Q: What surface of the target does this binder cover?

A: The target is a WGR domain-containing protein from Iodobacter. The binder, a nanobody, covers one side of a helix near the N-terminus and the neighbouring strands, out to the C-terminus. All structures and outcomes here are computed, with no measured affinities behind them.

Q: The sequences are these, numbered sequentially rather than by an antibody scheme.

Target: MAKKLSEEHQQLLDQLQSARCIEWHSIDPSRNRFRFYIIECLPADLFGMLELTIRNGRIGHVSANKPRCLVVVESVQEQVTAMRKECARRLKHGYMPVIVHQ

Starting binder: QVQLQESGGGLVQAGGSLRLSCAASGGTKILLYMAWFRQAPGKAREFAAGINREGYITDYEDSVKGRFTISRDNAKNTMYLQMNSLKPEDTAVYYCAAAVLVTGYGPRRESDYDYWGKGTQVTVSS

The predicted pose of the binder on its target:
């Protein structure tokens, strides 16, 4: 049985349903927490495979961090489902969306 | 439908202070970014200040930086603009604006915003 999201979280998920790329922040200065998390739906490759990628780290760090594959799927519907699932996880872990691309 | 209602405008002497409020009501949308625009007589409506939902990303137009402070109380669905050291050139109708989705750190164009208040007059006398 899936854990129920708050009303605010559910509304945010609905607002984000067409997003292709989202930058998330988790900010708590009292605990020196300044984290970002970027998730992106990549377009299908030459073989029709669809990737969902992430990049995360500390805000303001100019590292050579590269996107990492979270999942590879065979359909747009599966990619959308994976995106929504990951958005729900970010909200449950105290992230809020900051920049959204459709 | 989200409705935005401004309050706190009025007449004040140069050097004085005012605090504007913008109350959001009437909808279920989470407003990820809110801003104040202003329209001086005979001029286009222009961005003044903006703030993200959590309040740690703020943006100020250069002419108000250091004098105006934007803030937000999400429990009350209300945004504020504290205006200090007011000048006659700050005379304008001040509009509250809100966006459901944000595509950058400093949305400053009217087209970046989905909802608008009706405005409140601020008049700063010499």
């Amino acid at each position: 049985m899936a854990k129920k999201l708050s009303e605010e979280h559910q509304q945010l998920l609905d607002q984000l349903q067409s997003a292709r790329c989202i930058e998330w922040h988790s900010i708590d200065p009292s605990r020196n927490r300044f984290r970002f998390y970027i998730i992106e739906c990549l377009p299908a490759d030459l073989f029709g495979m669809l990737e969902l990628t992430i990049r995360n780290g500390r805000i303001g760090h100019v590292s050579a961090n590269k996107p990492r594959c979270l999942v590879v799927v065979e359909s747009v519907q599966e990619q959308v489902t994976a995106m929504r699932k990951e958005c729900a996880r970010r909200l449950k872990h105290g992230y809020m969306p900051v920049i959204v691309h459709q | 439908q989200v409705q935005l209602q401004e309050s706190g405008g009025g007449l004040v002497q140069a050097g004085g202070s005012l605090r504007l409020s913008c109350a959001a009501s009437g909808g279920t949308k989470i407003l990820l970014y809110m801003a104040w625009f202003r329209q001086a007589p005979g001029k286009a409506r222009e961005f003044a200040a903006g703030i993200n939902r959590e309040g740690y990303i703020t943006d100020y137009e250069d002419s108000v930086k250091g004098r105006f402070t934007i803030s937000r109380d999400n429990a009350k669905n209300t945004m504020y603009l504290q205006m200090n050291s007011l000048k006659p050139e700050d005379t304008a109708v001040y509009y509250c604006a809100a966006a459901v989705l944000v595509t950058g750190y400093g949305p400053r164009r009217e087209s970046d915003y989905d909802y608008w208040g009706k405005g409140t007059q601020v008049t700063v006398s010499s």

How do they meet?

A: In the binder's CDR1, Lys29 and Ile30 lie against the target's helix, and Leu32 rests on target Pro97. In CDR2, Arg53 forms a salt bridge with target Glu8, while Glu54 and Tyr56 reach the strands. CDR3 touches both helix and strands, with binder Val102 pairing backbone to backbone with target Val100.

Q: Would L32Q+Y56R bind better or worse than the starting design?

A: Far worse, by prediction. Binder Leu32 rests on target Pro97, and binder Tyr56 lies against target His25 and Ile27, hydrogen bonding to the histidine. The variant has no reliable modelled pose, so its contacts are unknown. Flexible polar side chains may be poor replacements for that hydrophobic and aromatic surface.

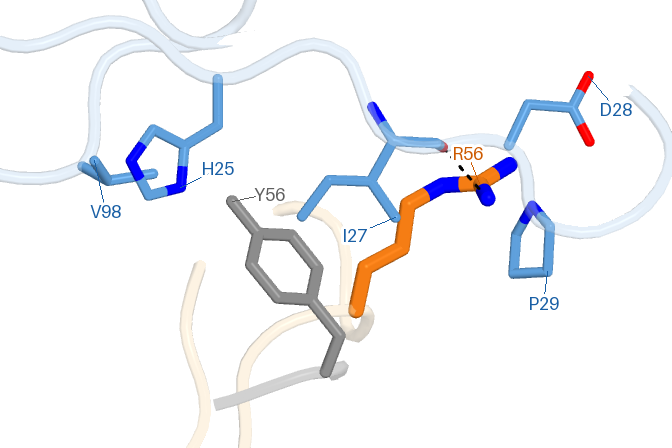
Y56R is shown near target His25, Ile27 and Val98, with the old side chain gray, the new one orange and target residues blue. These views use one predicted model apiece and draw its polar contacts as dashes; a bond that most other predictions lack is treated as absent in the text.

Q: Is the interaction likely to be reinforced by K29Y+R53Y+G104S?

A: Yes, likely reinforced, and this becomes the best design so far. Binder Tyr53 trades the salt bridge to target Glu8 for a hydrogen bond, and its ring lies against both Glu8 and Met96. That added packing may help, though the substitutions share the credit. Binder position 29 still meets target Gln15, and 104 still only grazes target Ile99.

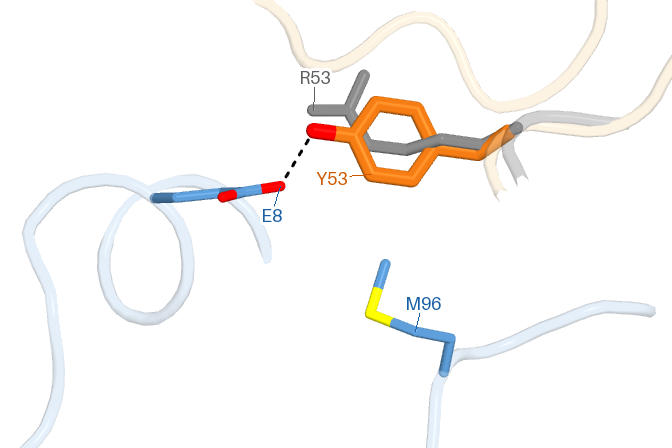
R53Y is shown with target Glu8 and Met96.

Q: Were the binder to carry T28K+Y56D+Y105P, how would it fare?

A: Likely worse than the best design so far. Binder Asp56 keeps target Ile27 but loses His25. In CDR3, Pro105 retains only target Ile99, whereas tyrosine also lies against Glu23 and His25 and hydrogen bonds to both. Losing these rings and their hydroxyls is the probable cost, since binder position 28 skims the helix either way.

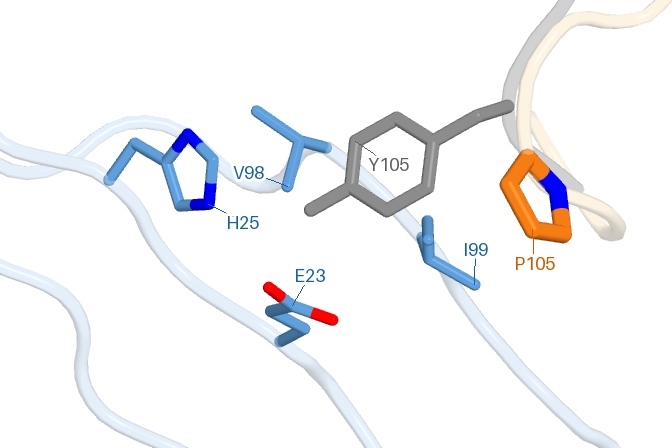
Y105P is shown with target Glu23, His25, Val98 and Ile99.

Q: Does the binder bind better with L31F+V100I?

A: Yes, it is predicted to, and both substitutions carry forward. Binder Ile100 meets target Gln15 as valine does, and position 31 has no stable target contact before or after. Elsewhere, binder Thr28 gains a hydrogen bond to target Gln11, and binder Thr103 settles against target His101. The larger side chains may help indirectly by adjusting the loops.

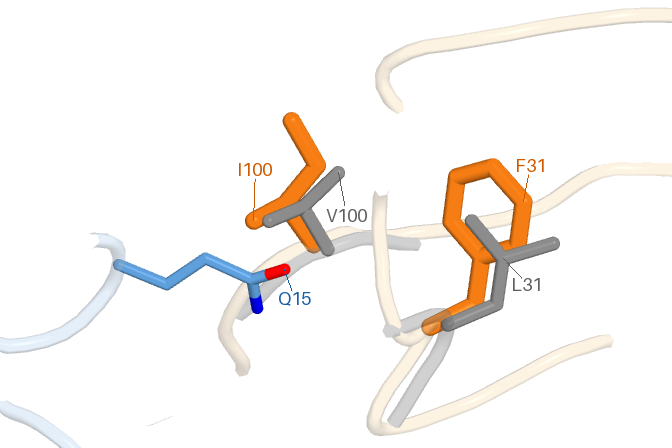
V100I and L31F are shown with target Gln15.

Q: Is the Y53S+Y56F version a better binder than the best design so far?

A: No, it is predicted to be a much poorer one. Binder Ser53 hydrogen bonds to the backbone of target Pro97 but gives up Glu8 and Met96. Binder Phe56, lacking the hydroxyl, leaves target His25 and lies against Ile27 and Pro29. The binder's Ile30 also loses target Gln11, and its Thr103 loses His101, suggesting that the disturbance spreads beyond CDR2.

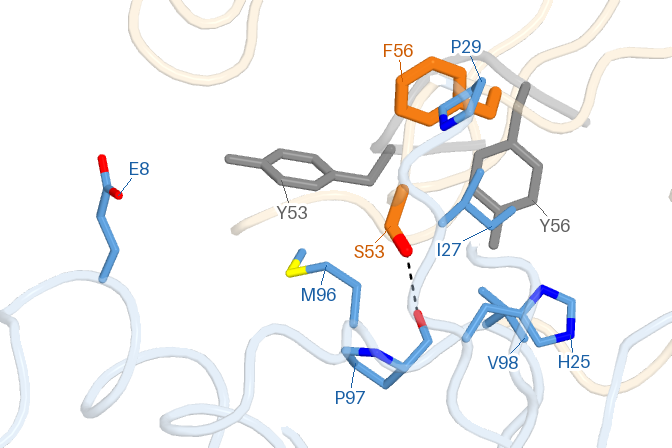
Y56F and Y53S are shown with target Glu8, His25, Ile27, Pro29, Met96 and Pro97.

Q: What would you expect I30T+L32V+Y105I to do to binding strength?

A: Probably weaken it greatly. Binder Thr30 hydrogen bonds to target Gln11 but loses isoleucine's packing against Glu8 and Gln11. The shorter Val32 hardly reaches target Pro97, and Ile105 keeps Ile99 without Glu23 or His25. Binder Thr28 and Tyr56 lose their hydrogen bonds too. A new backbone bond from binder Ile100 to target Gln15 apparently cannot offset all this.

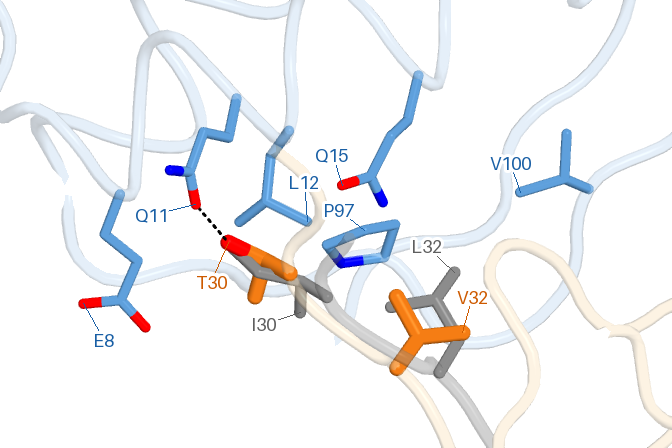
I30T and L32V are shown with target Glu8, Gln11, Leu12, Gln15 and Pro97.

Q: Would Y29K+Y56A bind better or worse than the best design so far?

A: Worse; predicted binding drops. Binder Ala56 is too short to keep tyrosine's hold on target His25 and Ile27, while Lys29 only brushes Gln11 and Gln15. Binder Leu101 picks up target Gln102, but Thr103 slips off His101. The vacated site at 56 seems the likeliest cause.

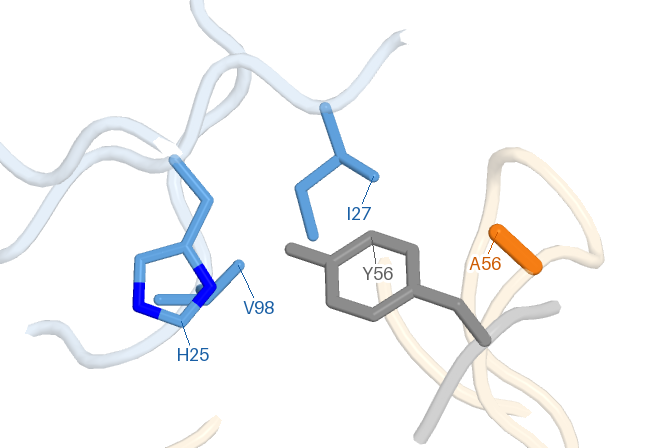
Y56A is shown with target His25, Ile27 and Val98.

Q: Is I30T+Y56R+S104R likely to reinforce the interaction?

A: No, it likely undermines it severely. Binder Thr30 keeps target Leu12 and the backbone bond to Gln15 but loses Glu8 and Gln11. Binder Arg56 reaches target Ile27 without His25, and Arg104 gains nothing near Ile99. Contact thins on helix and strand together, which plausibly explains the fall.

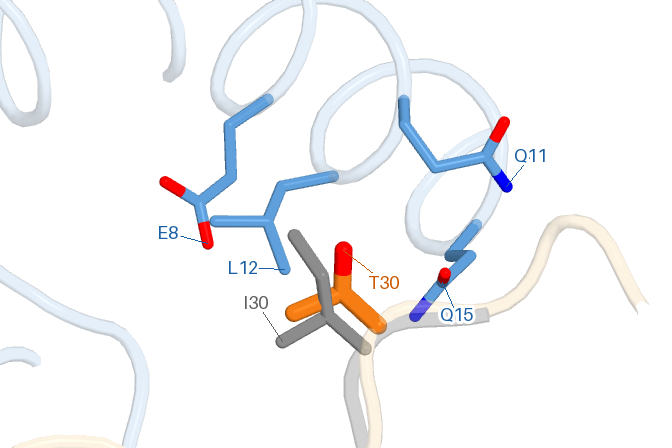
I30T is shown with target Glu8, Gln11, Leu12 and Gln15.

Q: How would a binder carrying E54V+I100F fare?

A: Likely worse than the best design so far. Binder Val54 still rests on target Met96, but the bulkier Phe100 scarcely meets Gln15. Binder Tyr56, though unchanged, leaves target His25 for Phe34. A substitution may therefore do harm by displacing another residue.

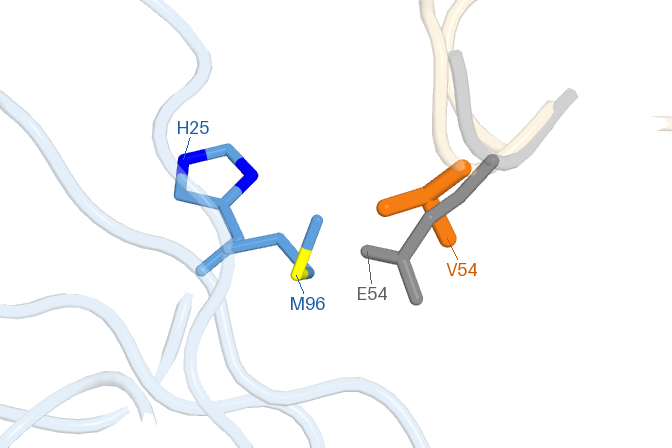
E54V is shown with target His25 and Met96.

Q: Does it bind better with L101R+S104L?

A: No, the prediction is far worse. Binder Arg101 lies against target Gln102 instead of Val100, and neighbouring binder Ile100 loses target Gln15. Leu104, like serine, only grazes target Ile99. A charged side chain is probably a poor cover for the target's hydrophobic valine.

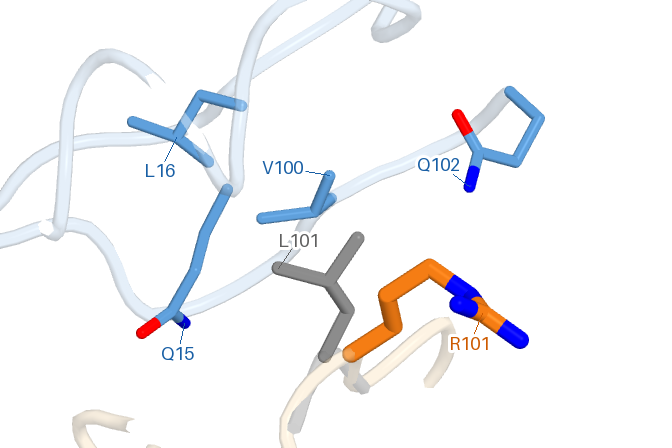
L101R is shown with target Gln15, Leu16, Val100 and Gln102.

Q: Is the Y29I+L101Y variant a better binder than the best design so far?

A: No, they are predicted to be on par, and neither substitution is kept. Binder Tyr101 preserves the packing on target Val100 and adds contact with Gln102, including a hydrogen bond. Binder Ile29 has only a light touch on target Gln15. The effects may cancel, or both may be small.

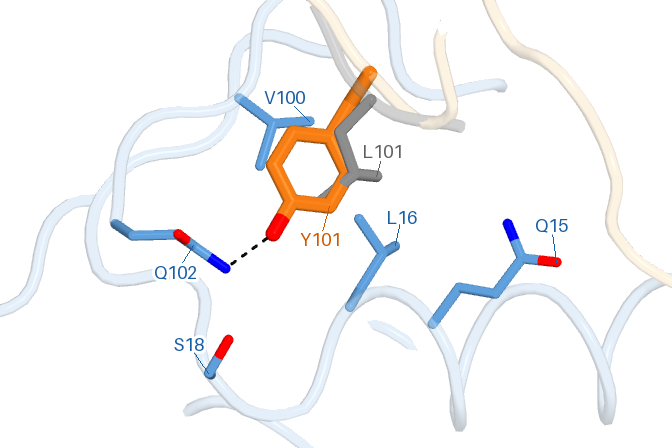
L101Y is shown with target Gln15, Leu16, Val100 and Gln102.

Q: What would you expect from Y29T+G106F?

A: Probably stronger binding, making this the best design so far. The contacts explain little: binder Thr29 merely brushes target Gln11 and Gln15, and position 106 has no lasting target contact as either residue. Binder Tyr105 does gain packing against target Glu23, so replacing the flexible glycine beside it may steady CDR3.

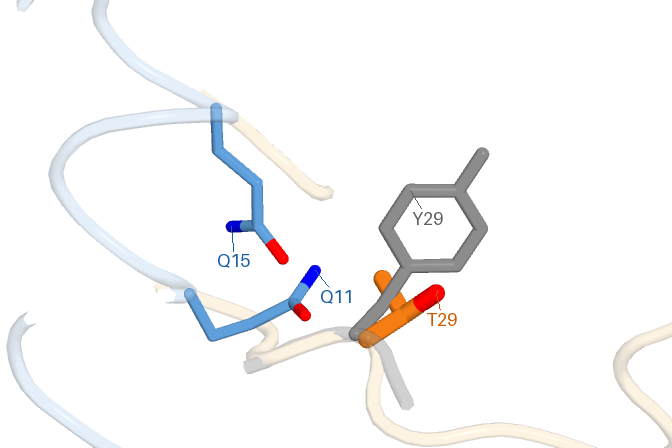
Y29T is shown with target Gln11 and Gln15.

Q: Would G55D+Y105V bind better or worse?

A: Worse, according to the prediction. Binder Tyr105 spans target Glu23, His25, Val98 and Ile99, hydrogen bonding to the glutamate, whereas valine reaches only Ile99. That lost coverage is the likely cause, although Asp55, which like glycine stays clear of the target, could alter the shape of CDR2.

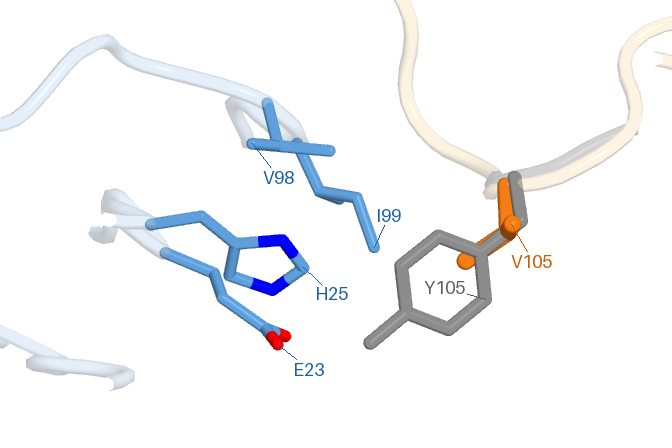
Y105V is shown with target Glu23, His25, Val98 and Ile99.

Q: Is the interaction likely to be reinforced by T28R+I30V+L32F?

A: No, likely badly undermined. Binder Phe32 touches more of the target, adding Leu12, Leu16 and Val100 to Pro97. But the smaller Val30 loses target Glu8 and Gln11, and binder Tyr53 no longer packs against Glu8. Binder Arg28 still hydrogen bonds to Gln11, now through backbone. The ring at 32 may crowd its site, so extra contact need not mean a better fit.

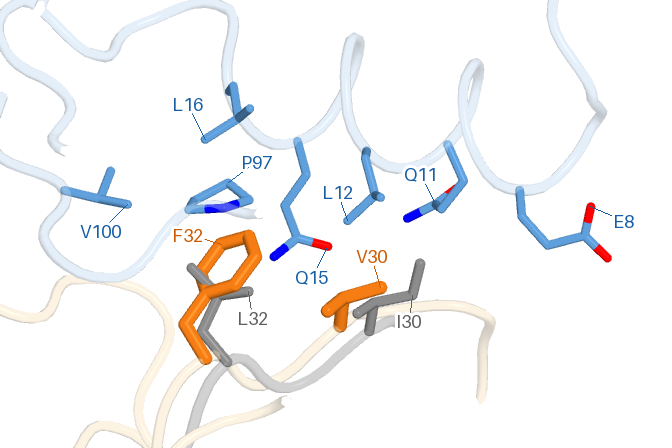
L32F and I30V are shown with target Glu8, Gln11, Leu12, Leu16, Pro97 and Val100.

Q: Were it to carry I30L+L32Y+L101M, how would it fare?

A: Likely far worse than the best design so far. These substitutions alter the binder's hydrophobic contacts with the target's helix, Pro97 and Val100 all at once. No dependable pose emerges, so crowding by the ring at 32 is only a guess.

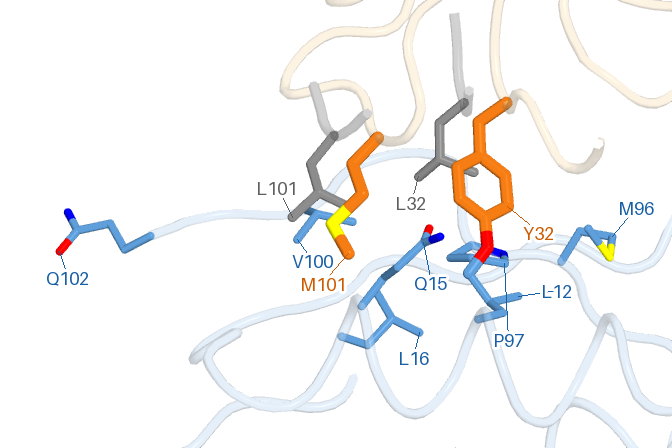
L32Y and L101M are shown with target Leu12, Leu16, Pro97, Val100 and Gln102.

Q: Does the binder bind better with I30L+E54Y?

A: No, it is expected to bind worse. Binder Leu30 keeps isoleucine's contacts with target Glu8, Gln11, Leu12 and Gln15, and binder Tyr54 rests on Met96 as glutamate does. The contacts do not explain the drop; finer differences of shape may matter.

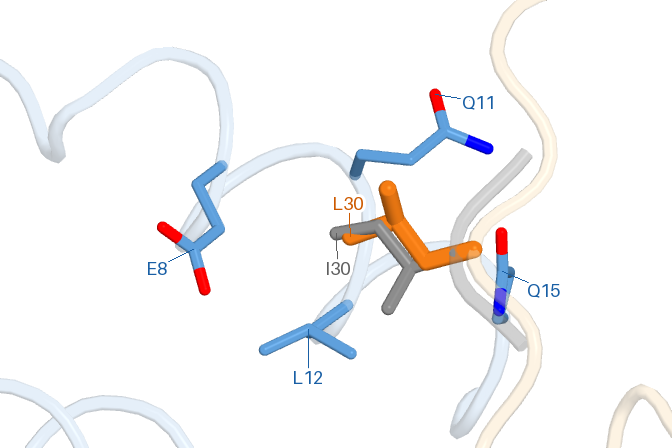
I30L is shown with target Glu8, Gln11, Leu12 and Gln15.

Q: Is the T28N+I30H version a better binder?

A: No, it is predicted to be far poorer. Binder His30 hydrogen bonds to target Glu8 and still meets Leu12, but loses Gln11 and the backbone bond to Gln15. Binder Asn28 bonds to Gln15 instead of Gln11, and Tyr53 loses its packing against Glu8. New polar contacts seem not to replace isoleucine's fit against the helix.

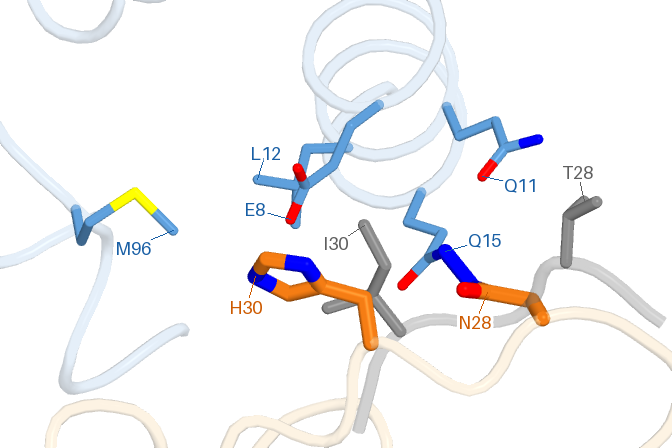
I30H and T28N are shown with target Glu8, Gln11, Leu12 and Gln15.

Q: What would you expect L101M+S104A to do to binding?

A: Probably weaken it. Binder Met101 keeps target Val100 but loses Gln102, while Ala104 grazes target Ile99 much as serine does. Branched leucine may fit better than flexible methionine, though the lost serine hydroxyl could also matter.

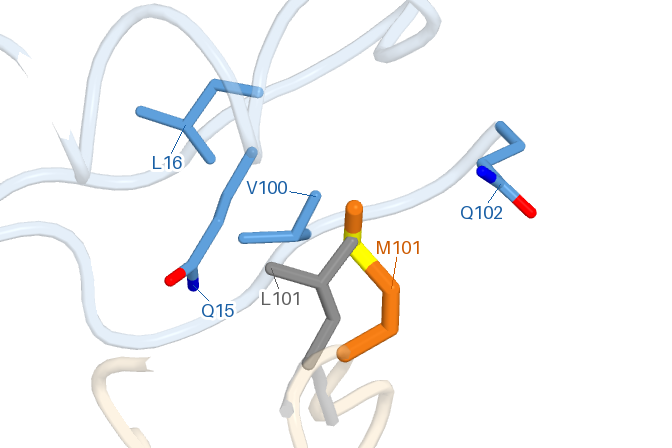
L101M is shown with target Gln15, Leu16, Val100 and Gln102.

Q: Which design is best overall?

A: The one carrying K29T+L31F+R53Y+V100I+G104S+G106F. It is predicted to bind far better than the starting design, with a confidently modelled interface.

Its sequence is: QVQLQESGGGLVQAGGSLRLSCAASGGTTIFLYMAWFRQAPGKAREFAAGINYEGYITDYEDSVKGRFTISRDNAKNTMYLQMNSLKPEDTAVYYCAAAILVTSYFPRRESDYDYWGKGTQVTVSS

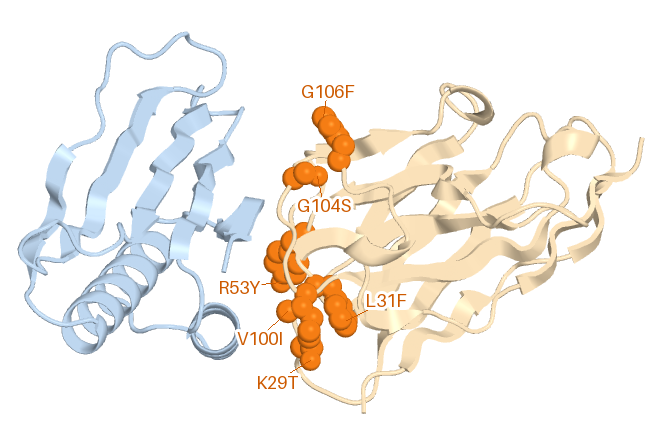
The whole final complex is shown with the target pale blue, the binder pale orange and side chains that differ from the start as orange spheres.

Q: What does this target want from a binder?

A: Along the target's helix, the predictions favor isoleucine at binder position 30, covering Glu8, Gln11 and Leu12, with Thr28 bonding to Gln11 and Ile100 against Gln15. Beside it, they favor a medium-sized leucine at 32 on target Pro97 and tyrosine at 53 bridging Glu8 and Met96.

On the strands, they favor tyrosines at binder 56 and 105, whose rings supply packing while their hydroxyls reach target His25 and Glu23. Binder 101 suits leucine, or possibly tyrosine, over target Val100, alongside the backbone pairing of binder Val102. Phenylalanines at binder 31 and 106 may support the loops without touching the target.

The predictions disfavor replacing Ile30, Leu32, Tyr56 or Tyr105, putting arginine at 101, or adding a ring at 100. Every variant changes several residues together, so these preferences are inferences, strongest where the same loss recurs.